# Side-chain edits in a minibinder against a Sphingomonadales MPN domain-containing protein

## The starting interface

The starting design is a 93-residue minibinder that rests mainly by its second helix on an MPN domain-containing protein from Sphingomonadales.

Target sequence, which may be one domain of the protein: MQVMLSSALHAQMLALAEVAHPHECCGLLFGDDGAIRRMQPVANVSDTPDRAFEIDPAALIAAERAMRQGGERLIGHYHSHPNGRAEPSPCDAASAAADGRLWLVIAGRAITGWRAQSAGALLGRFDPVDLVLAD

Starting binder sequence: SNNRGRKSEFTVKIIKDDGDLNITLKIGDWEKKARVLAPVTTESIEEAAKELIDAVQAAIDAGEEAVSNDDADDLEQLEDYLIGFMRRVAFGQ

Predicted complex (target, then binder):
């Protein structure tokens, strides 16, 4: 399964993760099943931001509402792993709903993509996607 | 009450203390706390999330000024958010 994003968005994600280090950064992703078209950085409201992320609920709920009202489709989120692990953690799997949404993980200079599924290959939750740079 | 489509700001704080989860949900000046006693389970997390959402609905029904007339999808999404956050705190460490 392939998901496209521009090289500009890819570079922006890496830069945001670098600026946030040693904290996890996070944000929302908008687009469709085949393409990430826009990202929205959001506050990480976790009490332990060096090893966890928590998307600001006000931003998330506002994005969900806007989509129901005909706005941009919310397709998932991204977050960074300052420890360098470029895949979802057991913590990510424990918290993830099996909703088919996209999870991007930023670690070092790598970005990996995953869909949250009811029986995913990784940790019983995540199936990998091929992130493709498409300008 | 007169609802102009404005939504109050949400904040969620979850603290793990000696295995228990202590949750504070704030909506504007309105707040509700919940506690999940150890051992934390998927069922007890889901029960606590439902308790918090039921409290929000009760506040809406009572006309609480800070809690606007939110649609049911907002509350469902908040419930899912709470479940995910509690699971991350309880099982992510």
């Amino acid at each position: 399964m392939q998901v496209m994003l521009s090289s500009a968005l890819h570079a922006q994600m890496l830069a945001l993760a670098e600026v946030a280090h040693p904290h996890e950064c996070c944000g929302l992703l908008f687009g469709d099943d085949g393409a990430i078209r826009r990202m929205q950085p959001v506050a990480n409201v976790s009490d332990t931001p060096d090893r966890a992320f928590e998307i600001d609920p006000a931003a998330l709920i506002a994005a969900e509402r806007a989509m129901r009202q005909g706005g941009e489709r919310l397709i998932g989120h991204y977050h960074s792993h300052p420890n360098g692990r470029a895949e979802p953690s057991p913590c990510d799997a424990a918290s993830a709903a099996a909703d088919g949404r996209l999870w991007l993980v930023i670690a070092g200079r790598a970005i990996t993509g995953w869909r949250a599924q009811s029986a995913g290959a990784l940790l019983g939750r995540f199936d990998p996607v091929d992130l493709v740079l498409a300008d | 009450s007169n609802n102009r489509g404005r939504k109050s700001e949400f904040t969620v704080k979850i603290i793990k203390d000696d295995g228990d989860l202590n949750i504070t949900l704030k909506i504007g000046d309105w707040e509700k706390k919940a506690r999940v006693l150890a051992p934390v389970t998927t069922e007890s997390i889901e029960e606590a999330a439902k308790e918090l959402i039921d409290a929000v609905q009760a506040a809406i029904d009572a006309g609480e000024e800070a809690v606007s007339n939110d649609d049911a999808d907002d509350l469902e999404q908040l419930e899912d958010y709470l479940i995910g956050f509690m699971r991350r705190v309880a099982f992510g460490q």

All structures and effects on binding described here come from computation, not experiment.

Around the beginning of helix 2, binder Asp71, Asp73 and Asp74 form salt bridges with target Arg68, and Asp74 also pairs with target Arg65. Midway along, binder Gln77, Leu78 and Tyr81 face the target helix that carries Pro57, Ile61 and Glu64, joined by Phe10 from the binder's first strand. Farther on, binder Phe85, Arg87 and Arg88 meet a surface formed by target Phe53, Glu54, Cys91, Ala94 and Ser95.

Each trial makes one edit to the parent, meaning the best design up to that point, and is compared with it.

## The two ends of helix 2

In trial 1, binding is evaluated for R88K, which is predicted to hurt it severely. Binder Arg88 forms a salt bridge with target Glu54, hydrogen-bonds to target Ser95 and the Phe53 backbone, and lies against target Phe53, Cys91 and Ser95. Lysine keeps the charge but has a shorter reach and fewer hydrogen-bond donors. The variant cannot be placed reliably on the target, so the contacts do not explain why this parent tolerates the change so poorly.

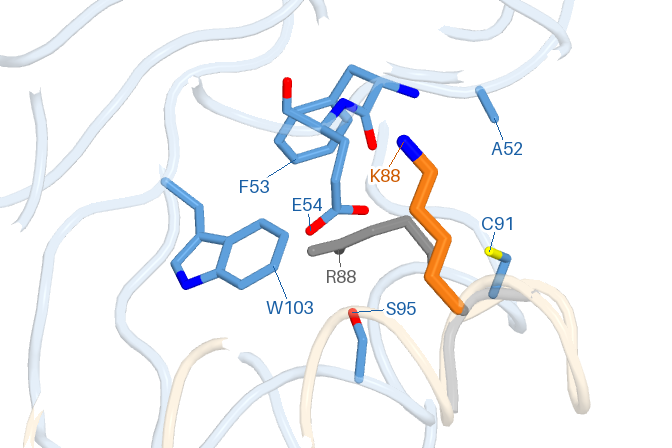
R88K, with the variant laid onto the parent's pose, showing the old side chain in gray, the new one in orange, and target residues including Phe53, Glu54, Cys91 and Ser95 in blue. The close-ups each come from a single predicted structure, whose polar contacts are dashed; the text counts only contacts that most of the models share.

For the R88M variant of trial 2, predicted binding deteriorates sharply. Methionine is long and flexible, but it cannot reproduce the arginine's salt bridge to target Glu54 or donate its hydrogen bonds. No dependable bound arrangement emerges, and the loss of polar character is only a plausible cause.

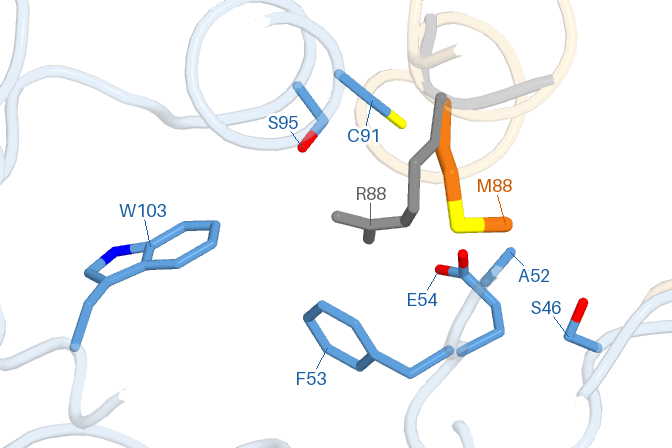
R88M, with the variant laid onto the parent's pose, near target Phe53, Glu54, Cys91 and Ser95.

The D74E mutant of trial 3 is expected to bind far less avidly than the parent. Binder Asp74 rests on target Ile61 while pairing with target Arg65 and Arg68, whereas the glutamate variant has no well-defined position on the target. Because the charge is unchanged, the result suggests that even an extra methylene group is hard to accommodate here.

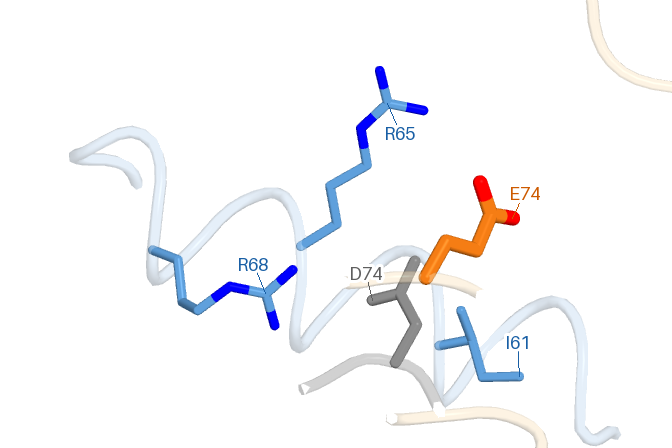
D74E beside target Ile61, Arg65 and Arg68.

In trial 4, F85H appears inconsequential for predicted binding. Histidine lies against target Glu54 as the phenylalanine does, although binder Arg88 loses its packing against target Phe53. A smaller, more polar ring seems able to serve at this site without offering an advantage, and Phe85 is retained.

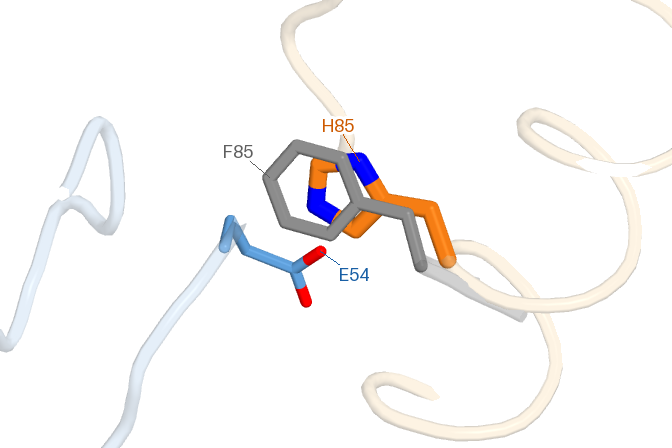
F85H beside target Glu54.

Trial 5 evaluates D74Y, which greatly weakens modelled binding. A bulky, neutral ring replaces the carboxylate that pairs with target Arg65 and Arg68, and the variant's placement becomes uncertain. Lost charge pairing and crowding near target Ile61 could both contribute. The starting design remains the parent.

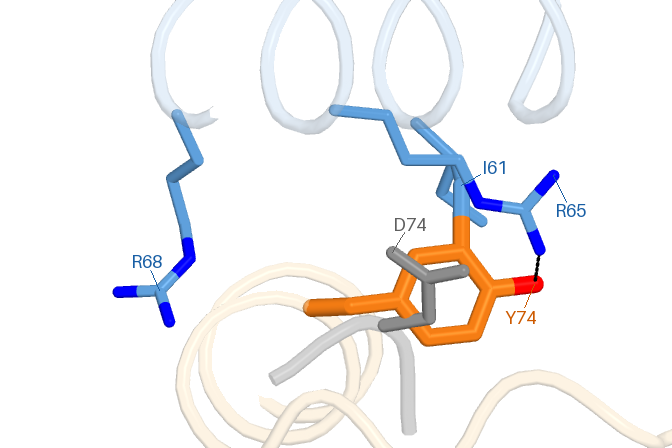
D74Y beside target Ile61, Arg65 and Arg68.

## Helix 2 and the loop leading into it

For the Q77V variant of trial 6, predicted binding improves greatly. Binder Gln77 hydrogen-bonds to target Glu64 and Arg68 and rests against Glu64. Valine gives up the hydrogen bonds, keeps the Glu64 packing and adds contact with target Leu60 and Ile61. Covering these aliphatic side chains with a compact nonpolar group is probably worth more than polar bonds for which water competes. Q77V is carried forward.

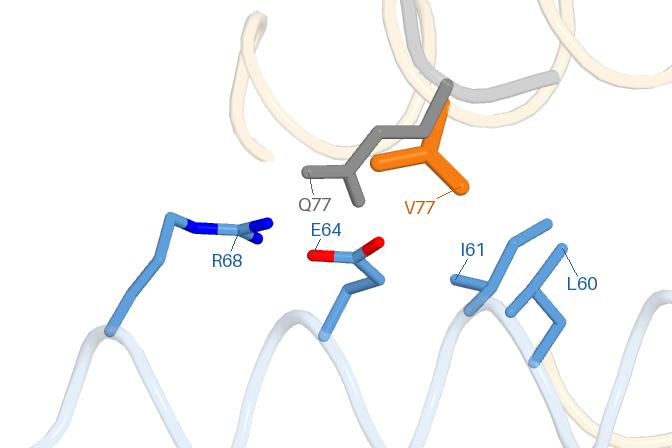
Q77V among target Leu60, Ile61, Glu64 and Arg68.

The D70L mutant of trial 7 is expected to bind more avidly than the parent. In that parent, binder loop residue Asp70 forms a salt bridge with target Arg65, which leucine only grazes. The backbone of binder Asn69 gains a hydrogen bond to the same arginine, while binder Leu78 loses contact with target Ile61. The benefit may come from a resettling of the loop, since the leucine itself touches so little. The parent now carries D70L and Q77V.

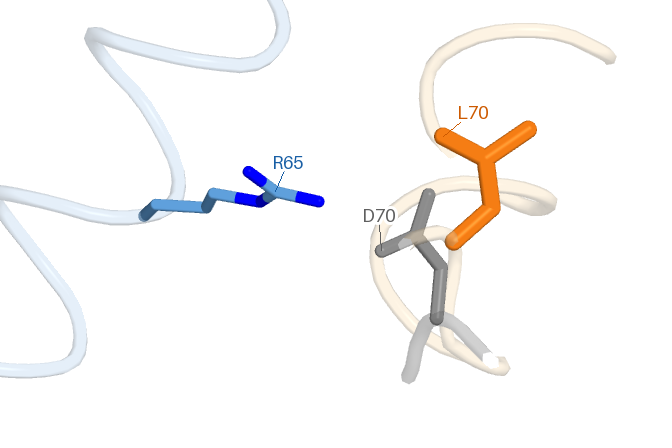
D70L beside target Arg65.

In trial 8, D73Q appears to make no difference to computed binding. Glutamine lies against target Arg68 as the aspartate does, with a hydrogen bond in place of the salt bridge, and binder Asp74 gains packing against target Arg65. A negative charge therefore seems dispensable at binder position 73. The edit is not kept.

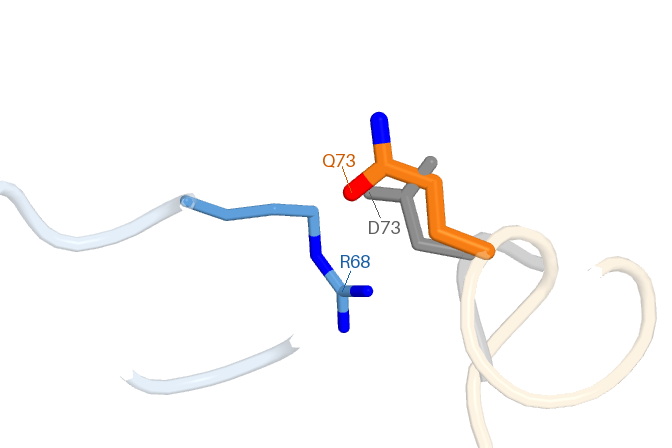
D73Q beside target Arg68.

## The Cys91 patch, the arginine pair and strand 1

In trial 9, binding is evaluated for G92W, which is predicted to hurt it. Binder Gly92, in the loop after helix 2, only brushes target Cys91 and Ala94, whereas tryptophan presses against target Pro90 and Cys91. The added contact does not account for the decline, although fitting so large a ring may strain the loop. The parent keeps glycine.

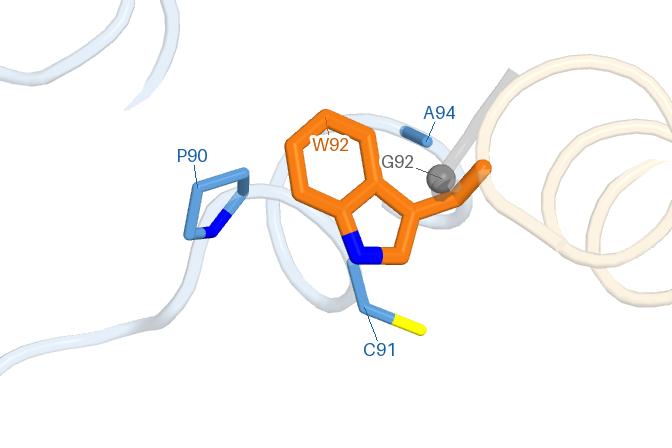
G92W near target Pro90, Cys91 and Ala94.

For the N69Q variant of trial 10, modelled binding persists essentially unchanged. Binder residue 69 hydrogen-bonds to target Arg65 through its backbone before and after the edit, which probably explains why a longer side chain matters little. Binder Asp74 gains packing against that arginine, without evident benefit, and Asn69 stays.

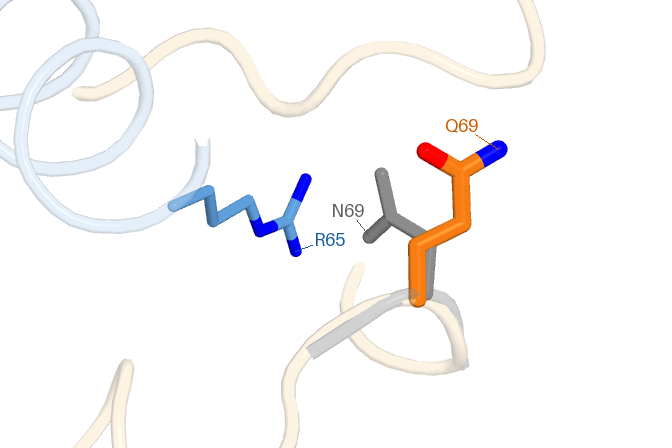
N69Q beside target Arg65.

The D74R mutant of trial 11 is expected to bind much less avidly than the parent. The edit puts a long, positive side chain where aspartate pairs with target Arg65 and Arg68, and no trustworthy model of the complex results. Charge repulsion is likely, but the glutamate and tyrosine variants suggest that size also matters. The binder retains Asp74.

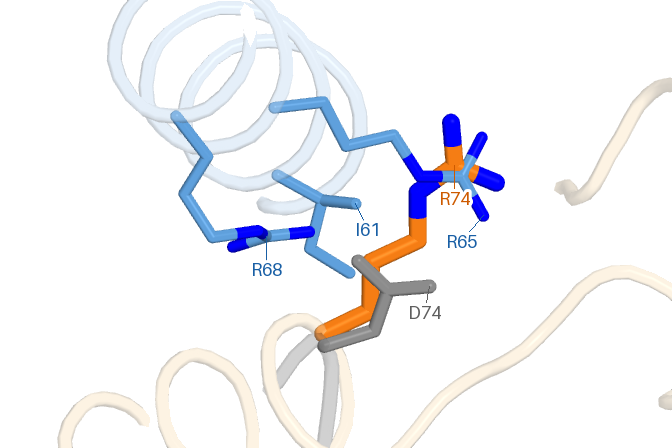
D74R, with the variant laid onto the parent's pose, near target Ile61, Arg65 and Arg68.

In trial 12, V12Y appears detrimental to predicted binding and is not kept. Val12, on binder strand 1, scarcely reaches target Pro57. Tyrosine lies against target Pro57 and Glu54, and binder Arg88 regains a hydrogen bond to the target Phe53 backbone that the current parent lacks. These gains leave the outcome unexplained. One possibility is that the ring partly shields the charge of target Glu54 from water.

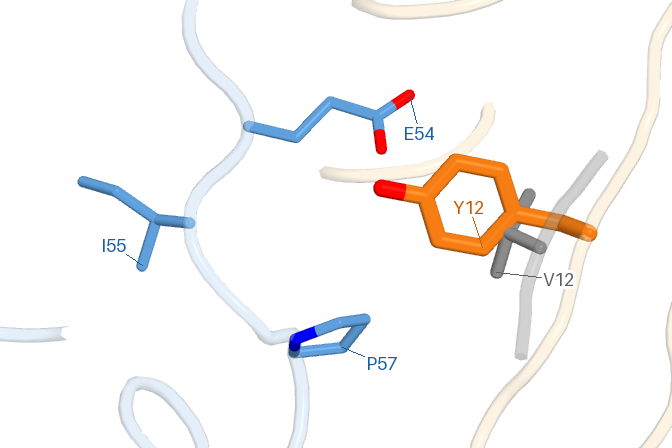
V12Y near target Glu54, Ile55 and Pro57.

Trial 13 evaluates G92M, which neither helps nor hurts computed binding. Methionine rests on target Cys91, which glycine hardly contacts. Binder Phe91 also comes to lie against target Pro90 and Cys91, and binder Asp74 against target Arg65. A flexible chain may be easier to accommodate than tryptophan, but the extra packing brings no advantage and Gly92 remains.

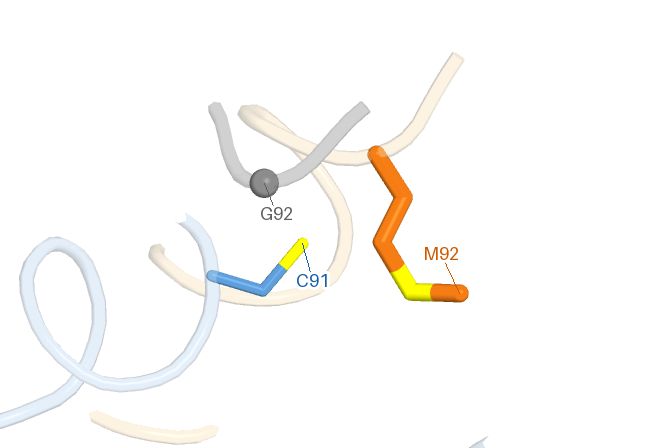
G92M beside target Cys91, with the parent binder laid onto the variant's pose.

For the D71A variant of trial 14, binding is predicted to stay about the same. Binder Asp71 forms a salt bridge with target Arg68, while alanine makes no consistent contact, and binder Asp74 again gains packing against target Arg65. The lost bridge may be redundant because binder Asp73 and Asp74 also engage target Arg68. The parent is unchanged.

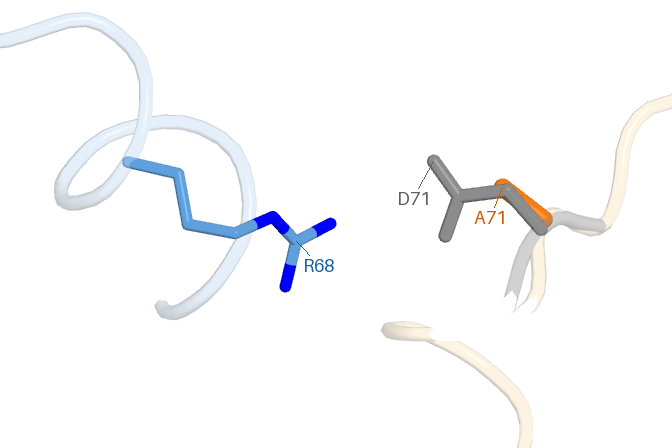
D71A beside target Arg68.

## The target's Phe53 loop and adjoining helix

The R88K mutant of trial 15 is expected to bind more avidly than the parent. Here binder Arg88 pairs with target Glu54, rests on target Cys91 and Ser95, and hydrogen-bonds to Ser95. Lysine preserves the salt bridge and packing, but hydrogen-bonds to the target Phe53 backbone instead of Ser95, which may account for the gain.

The same edit is strongly unfavorable in trial 1, before D70L and Q77V are present. Those edits may seat the helix in a way that suits lysine, although no variant separates their roles in this effect. R88K is carried forward.

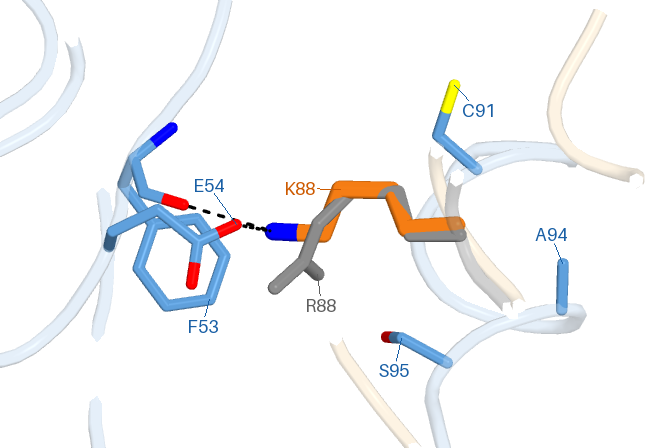
R88K among target Phe53, Glu54, Cys91, Ala94 and Ser95.

In trial 16, S8L appears inconsequential for modelled binding. Serine and leucine at this binder loop position both make only glancing contact with target Ala58. The site is probably too peripheral for added nonpolar surface to be buried, and Ser8 is retained.

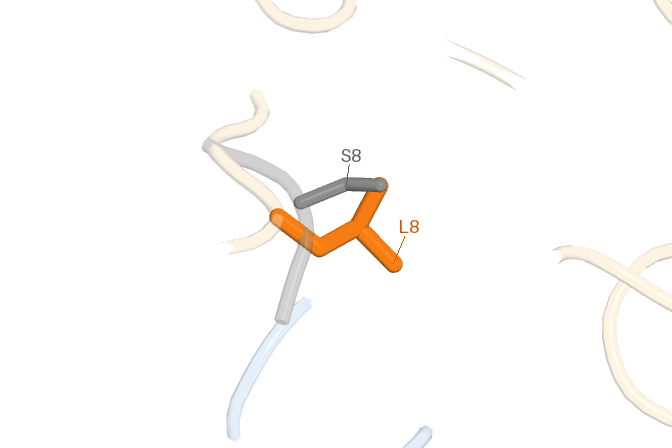
S8L, with no target residue close enough to be drawn.

In trial 17, binding is evaluated for V77Y, which is predicted to hurt it severely. Binder Val77 fits against target Leu60, Ile61 and Glu64. Tyrosine contacts and hydrogen-bonds to Glu64 but loses the aliphatic pair, much like the original glutamine. This supports the inference that nonpolar coverage matters more than hydrogen bonding here, and valine stays.

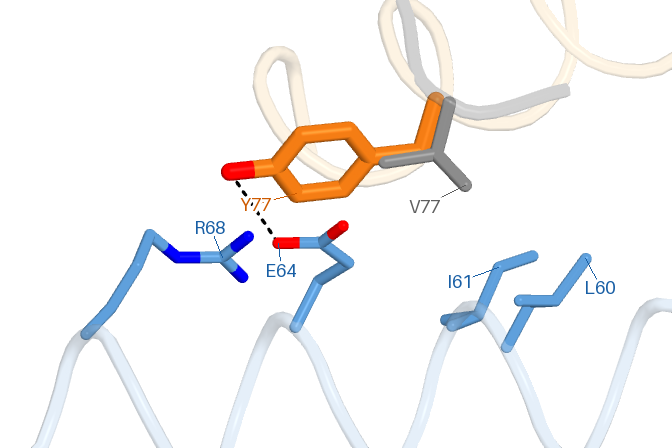
V77Y among target Leu60, Ile61, Glu64 and Arg68.

## The interface as a whole

The best design carries D70L, Q77V and R88K. It is predicted to bind far better than the starting design, and its interface is modelled with confidence.

Final binder sequence: SNNRGRKSEFTVKIIKDDGDLNITLKIGDWEKKARVLAPVTTESIEEAAKELIDAVQAAIDAGEEAVSNLDADDLEVLEDYLIGFMRKVAFGQ

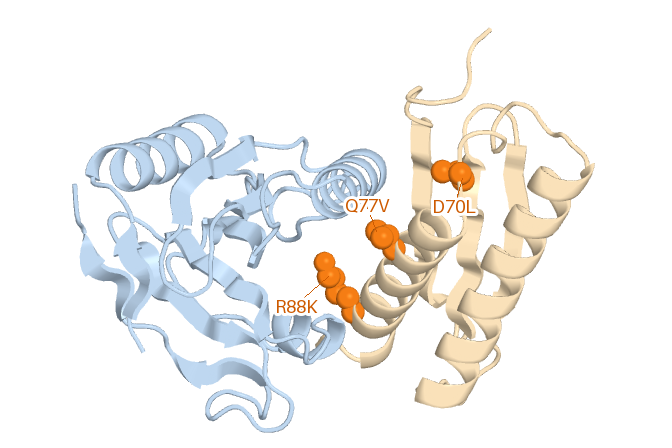
The whole final complex, with the target in pale blue, the binder in pale orange, and the side chains changed by D70L, Q77V and R88K as orange spheres.

The predictions favor a binder helix with distinct chemistry at positions 74, 77 and 88. Position 74 calls for a short acidic side chain, aspartate, paired with target Arg65 and Arg68. Position 77 suits a compact nonpolar residue such as valine against target Leu60 and Ile61. Position 88 favors a positively charged hydrogen-bond donor near target Glu54 and the Phe53 backbone, with arginine preferred in the starting design and lysine once Leu70 and Val77 are present. In the binder loop before the helix, leucine is favored over aspartate at position 70.

Other contacts in the final model are untested by edits. Binder Phe10 covers target Pro57, Ala58 and Ile61, while binder Tyr81 lies on target Pro57 and Leu60 and hydrogen-bonds to target Glu54 and the Ile55 backbone. Binder Lys13 pairs with target Asp47, and binder Arg87 hydrogen-bonds to the target Ala94 backbone.

Binder positions 8, 69, 71, 73 and 85 each tolerate the substitution tried, as position 92 tolerates methionine. The predictions disfavor larger side chains at 74, glutamine or tyrosine at 77, uncharged methionine at 88, and bulky aromatic rings at 12 or 92, even where those rings add contact with the target.